How does an antibody grip a helical surface where greasy side chains lie among charged ones? The chemoreceptor zinc-binding domain-containing protein from Iodobacter poses this problem with a site that mixes leucine, isoleucine and tyrosine with acids, bases and amides. Covering the greasy part means displacing water from polar neighbours, which then need new partners.

The target sequence is: MGIFSYFFGKEKSKIDTYEPWELGLDLDAAINAHQNWKNRLELYLSENSTENLDPDIISCDDKCDLGKWIYSDKTSSIRSTEQYKTLLAAHKKFHYSAGNVVILSRLGKKEQANSAFENEYKLISEKVVFILDSMKRHTSF

The starting antibody Fv is: VH: EVKLVESGEGLVKPGGSLKLSCAASGFDFSKKVMSWVRQTPEKRLDWVAYIINFGGLSYYADTVKGRFTISRDNARNTLYLQMSSLKSEDTAMYYCTRHLYEGKISGLDVWGTGTTVTVSS VL: DIVMTQSQKFMSTSVGDRVSVTCKASQNVGNYLAWYQQKSGQSPKVVIYSASTRHSGVPDRFTGSGSGTDFTLTISNVQSEDLAEYFCHQYYSDTDTFGGGTKLEIK

H: and L: mark the antibody's heavy and light chains, each numbered sequentially, and target residues have no prefix. At each step, a script makes swaps in the best design so far, called the reference. All structures and binding effects here come from computation, not experiment.

What should we expect from H:Gly103Asn + L:Tyr91Asp? The glycine, in CDR-H3, makes a backbone hydrogen bond to Arg106, while the tyrosine, in CDR-L3, grazes Leu107 and Lys109. The pair is expected to diminish binding. No reliable bound structure emerges, so contacts cannot tell us which swap is responsible.

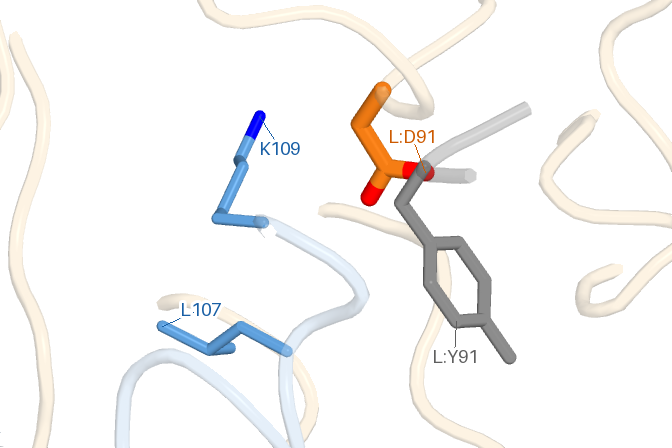
L:Tyr91Asp beside Leu107 and Lys109, with the old side chain gray, the new one orange and target residues blue. These views use one predicted model apiece and draw its polar contacts as dashes; the text follows the consensus of the predictions, so the two can differ.

Does binding rise after H:Val33Arg + L:Tyr91Asp? The valine, in CDR-H1, rests against Leu107, which the tyrosine also brushes. No, predicted binding falls. The complex is uncertain, but placing charges beside a leucine plausibly costs them water without offering much in return.

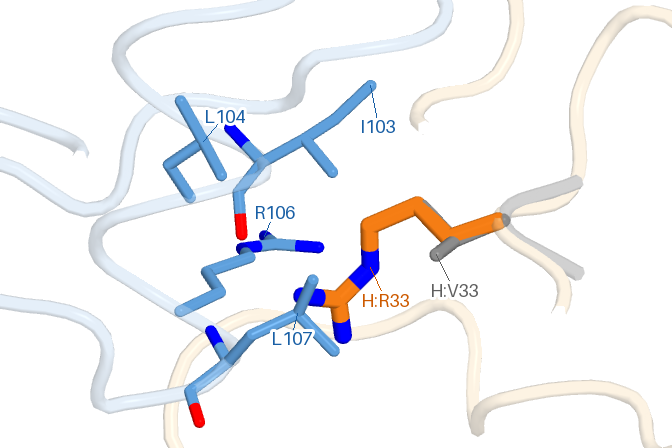
H:Val33Arg overlaid on the reference pose, near Ile103, Leu104, Arg106 and Leu107.

Does binding survive H:Tyr101Trp intact? This CDR-H3 tyrosine lies against Pro55 and Arg106. Yes, it is predicted to stay about the same. Tryptophan keeps both contacts and reaches Ile103, while H:Ile52 picks up Ile103 and H:Leu57 meets Asn100. A larger ring apparently fits, but the added contacts bring no clear benefit, and the starting design remains the reference.

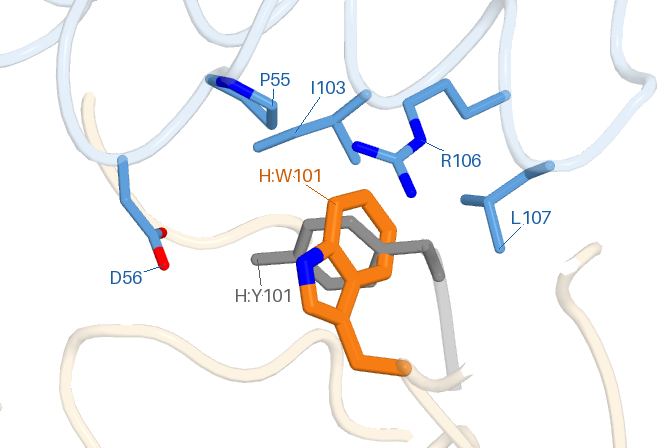
H:Tyr101Trp among Pro55, Asp56, Ile103, Arg106 and Leu107.

How is binding affected by H:Tyr101Arg + H:Gly103Asn? Both original residues touch Arg106, and the tyrosine also meets Pro55. Negatively, according to the prediction, which yields no dependable pose. An arginine facing Arg106 could be repelled, though the asparagine may also contribute.

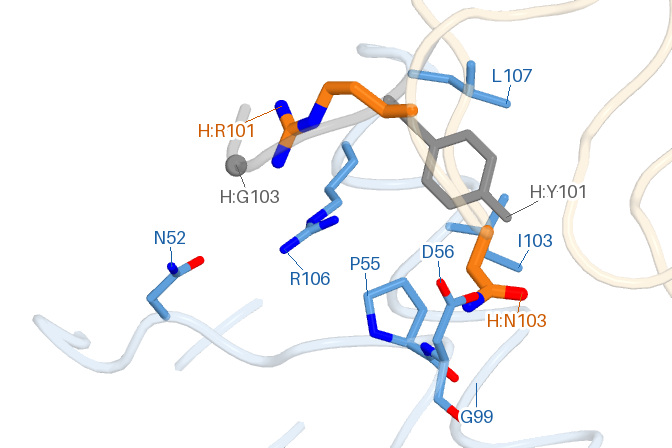
H:Tyr101Arg + H:Gly103Asn overlaid on the reference pose, near Pro55, Asp56 and Arg106.

What is the likely effect of L:Tyr91Arg + L:Asp94Leu? In CDR-L3, the tyrosine skims Leu107 and Lys109, and the aspartate touches Gln112 close to the similarly charged Glu111. Binding is expected to diminish, and the geometry is unresolved. Perhaps a positive charge near Lys109, or a greasy leucine among polar groups, outweighs any relief from removing the acid.

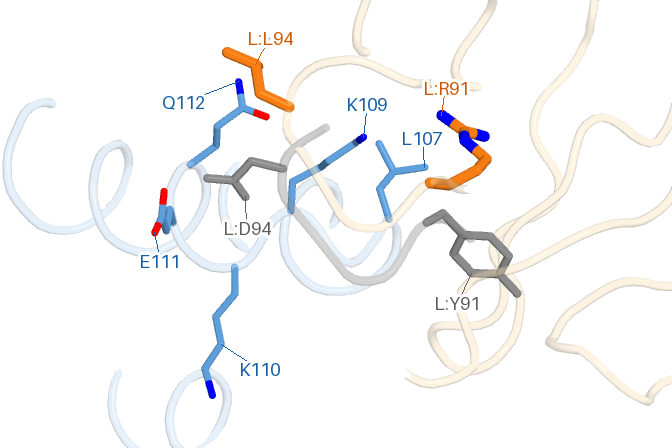
L:Tyr91Arg + L:Asp94Leu alongside Leu107, Lys109, Glu111 and Gln112.

Does binding increase with H:Phe54Tyr + L:Ser93Gly? The CDR-H2 phenylalanine leans on Tyr96 and makes a backbone hydrogen bond to Asn100, and the CDR-L3 serine makes one to Lys109. Yes, predicted binding rises, and this design becomes the reference.

Tyrosine keeps the old contacts, packs against Ser59 and Asn100, and hydrogen bonds to Ser59. Glycine preserves the bond to Lys109. Nearby, H:Ile52 gains Ile103, and H:Leu57 trades Glu120 for Asn100. A hydroxyl finding a partner at the ring's edge is an appealing explanation, but neither swap is tested alone.

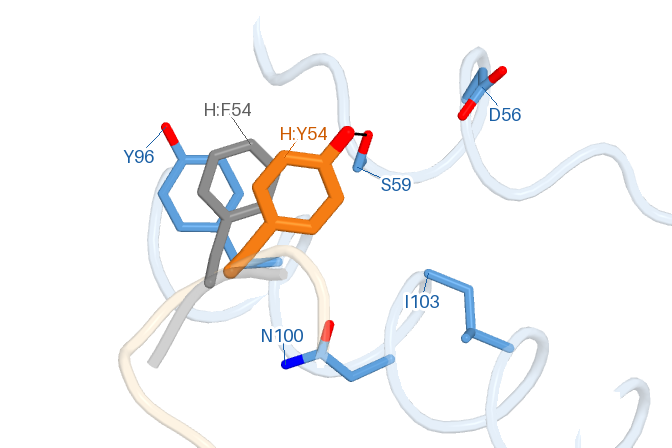
H:Phe54Tyr with Ser59, Tyr96 and Asn100.

Does binding hold up under H:Tyr50Trp + H:Tyr54Asp? In CDR-H2, H:Tyr50 lies against Lys109 and hydrogen bonds to Gln112, while H:Tyr54 engages Ser59, Tyr96 and Asn100. No, it is predicted to weaken greatly, with no trustworthy placement on the target. Either swap could hurt: tryptophan is bulkier and lacks the hydroxyl, while aspartate gives up the ring and brings a negative charge near Asp56.

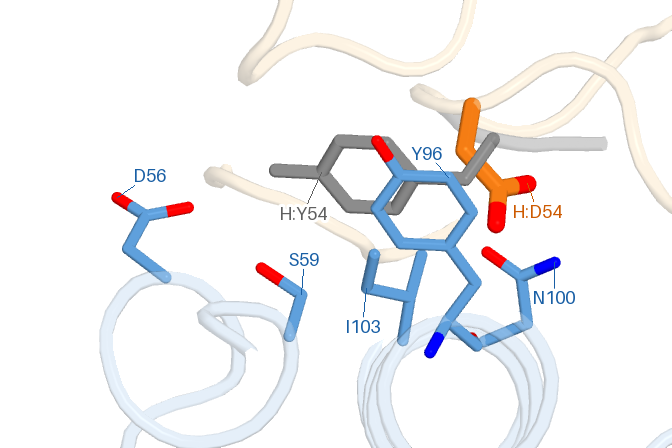
H:Tyr54Asp overlaid on the reference pose, near Asp56, Ser59, Tyr96 and Asn100.

How does binding respond to H:Val33Trp + H:Ile52Asn? The valine touches Leu107, and the CDR-H2 isoleucine sits on Asn100, Ile103 and Leu104, together covering successive turns of a helix. Very negatively, in a prediction that settles on no clear complex. Tryptophan may crowd this largely nonpolar strip, and asparagine may be too polar for it.

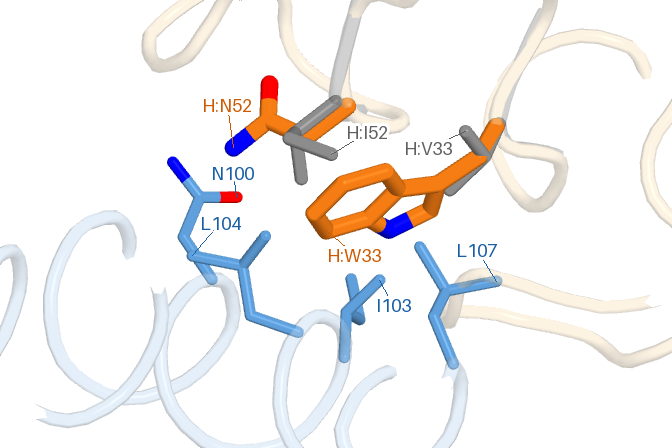
H:Val33Trp + H:Ile52Asn overlaid on the reference pose, against Asn100, Ile103, Leu104 and Leu107.

What should H:Val33Tyr do on its own? Here only the valine against Leu107 is replaced. It is expected to diminish binding sharply. There is no reliable structure to inspect, but arginine, tryptophan and tyrosine at this position all appear in poorer designs, suggesting room for only a small side chain.

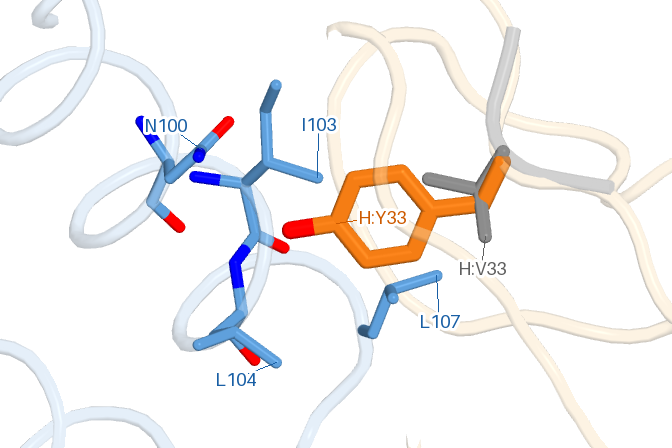
H:Val33Tyr overlaid on the reference pose, near Ile103, Leu104 and Leu107.

Does binding rise with H:Tyr54Gly + H:Tyr59Phe? The first tyrosine contacts Ser59, Tyr96 and Asn100, and the second, also in CDR-H2, covers Leu104 and Gln112. No, computed binding falls. Glycine makes no lasting contact, whereas phenylalanine keeps both partners and H:Tyr50 gains Leu104. The missing ring at H:54 is therefore the likelier cause, although the pairing prevents a firm verdict.

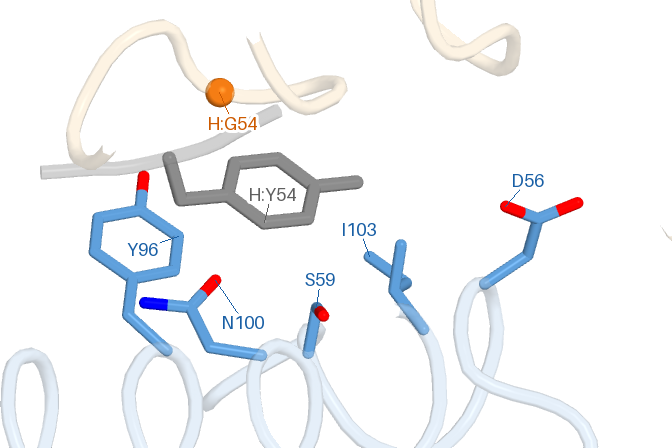
H:Tyr54Gly beside Ser59, Tyr96 and Asn100.

Does binding come through H:Ile52Lys intact? The isoleucine nestles against Asn100, Ile103 and Leu104. No, modelled binding weakens severely, and no convincing pose remains. Lysine would probably have to bury its charge against nonpolar side chains, which fits the suspicion raised by asparagine here.

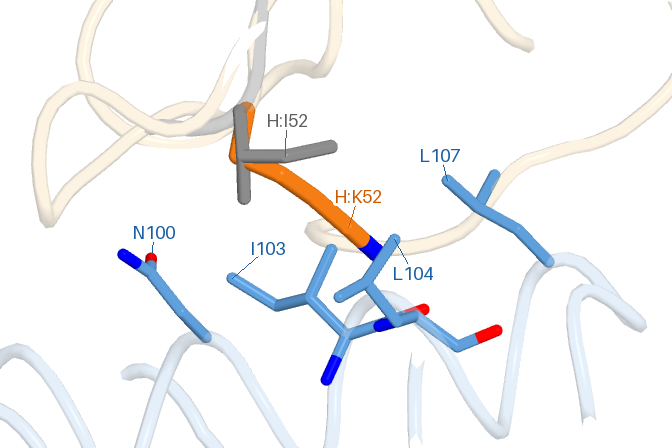
H:Ile52Lys overlaid on the reference pose, facing Asn100, Ile103 and Leu104.

How is binding affected by H:Gly103Pro? In the current reference, this glycine has only a glancing contact with Arg106. Positively, by prediction, and the proline is carried into the new reference.

Proline packs against Arg106, and nearby H:Tyr101 gains contact with Pro55, a hydrogen bond to Asp56 and a backbone hydrogen bond to Arg106. Unlike glycine or asparagine, proline tightly restricts the backbone, so it may hold CDR-H3 in a shape that presents the tyrosine well.

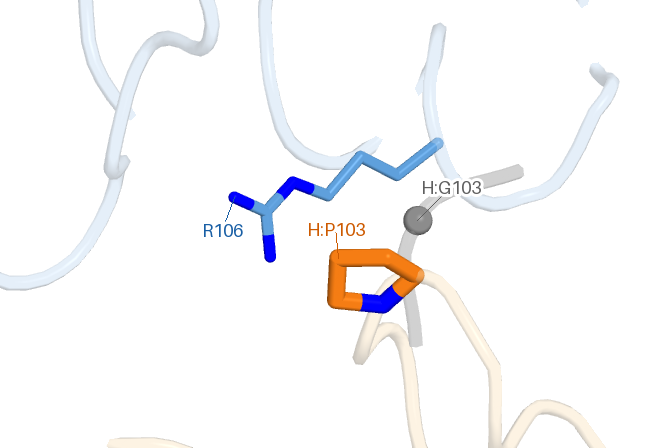
H:Gly103Pro next to Arg106.

What is the expected effect of H:Gly55Leu + L:Asp94Asn? The CDR-H2 glycine has no stable partner. The aspartate meets Gln112 through packing and a backbone hydrogen bond, with Glu111 close by. The pair is expected to enhance binding, and it updates the reference.

Leucine reaches Tyr96 and Ser97. Asparagine keeps the backbone bond to Gln112 and now touches and hydrogen bonds to Glu111. Both could help, one by covering more surface and the other by turning charge repulsion into a polar contact, which the leucine tried at L:94 cannot offer.

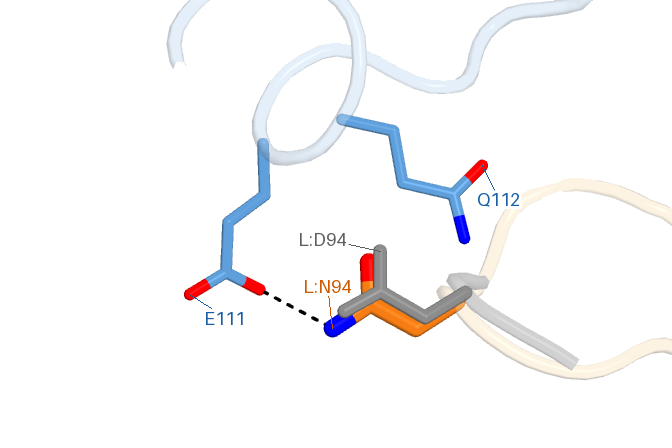
L:Asp94Asn with Glu111 and Gln112.

Does binding go up after H:Tyr101Asp? The tyrosine now spans Pro55, Asp56, Ile103, Arg106 and Leu107, with hydrogen bonds to Asp56 and Arg106. No, predicted binding drops, so the reference stands. Aspartate only grazes Arg106, and L:Tyr32 loses Leu107. H:Lys104 gains a backbone bond to Arg106 and H:Ser106 reaches Leu107, evidently without making up the loss. A broad ring seems more useful here than a charge opposite to the arginine's.

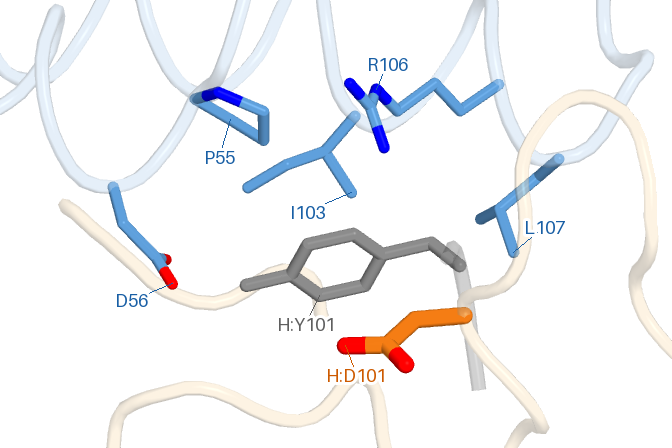
H:Tyr101Asp among Pro55, Asp56, Ile103, Arg106 and Leu107.

The best design overall carries H:Phe54Tyr + H:Gly55Leu + H:Gly103Pro + L:Ser93Gly + L:Asp94Asn. It is predicted to bind far better than the start, and its interface is modelled with confidence.

Its sequence is: VH: EVKLVESGEGLVKPGGSLKLSCAASGFDFSKKVMSWVRQTPEKRLDWVAYIINYLGLSYYADTVKGRFTISRDNARNTLYLQMSSLKSEDTAMYYCTRHLYEPKISGLDVWGTGTTVTVSS VL: DIVMTQSQKFMSTSVGDRVSVTCKASQNVGNYLAWYQQKSGQSPKVVIYSASTRHSGVPDRFTGSGSGTDFTLTISNVQSEDLAEYFCHQYYGNTDTFGGGTKLEIK

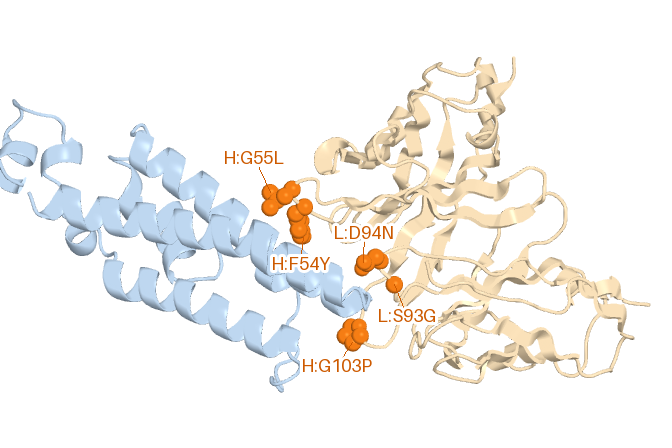
The final complex, with the target pale blue, the antibody pale orange and the changed side chains as orange spheres.

So what does this target want? Over Ile103, Leu104 and Leu107, the predictions favor compact nonpolar side chains, with valine at H:33 and isoleucine at H:52. Beside them, they favor aromatic rings: tyrosine at H:54, reaching Ser59 and Tyr96, and tyrosine at H:101, where tryptophan does about as well in the starting design. Proline at H:103 helps on its own, while leucine at H:55 is supported only as part of a pair.

Along the polar edge, the favored design pairs L:Asp96 with Lys109 in a salt bridge, bonds H:Tyr50 to Gln112, and offers Glu111 a neutral amide at L:94. The predictions argue against bulk at H:33, charge at H:52 and losing the ring at H:101. Less firmly, since the evidence comes from paired swaps, they also discourage removing the ring at H:54 or placing either charge at L:91.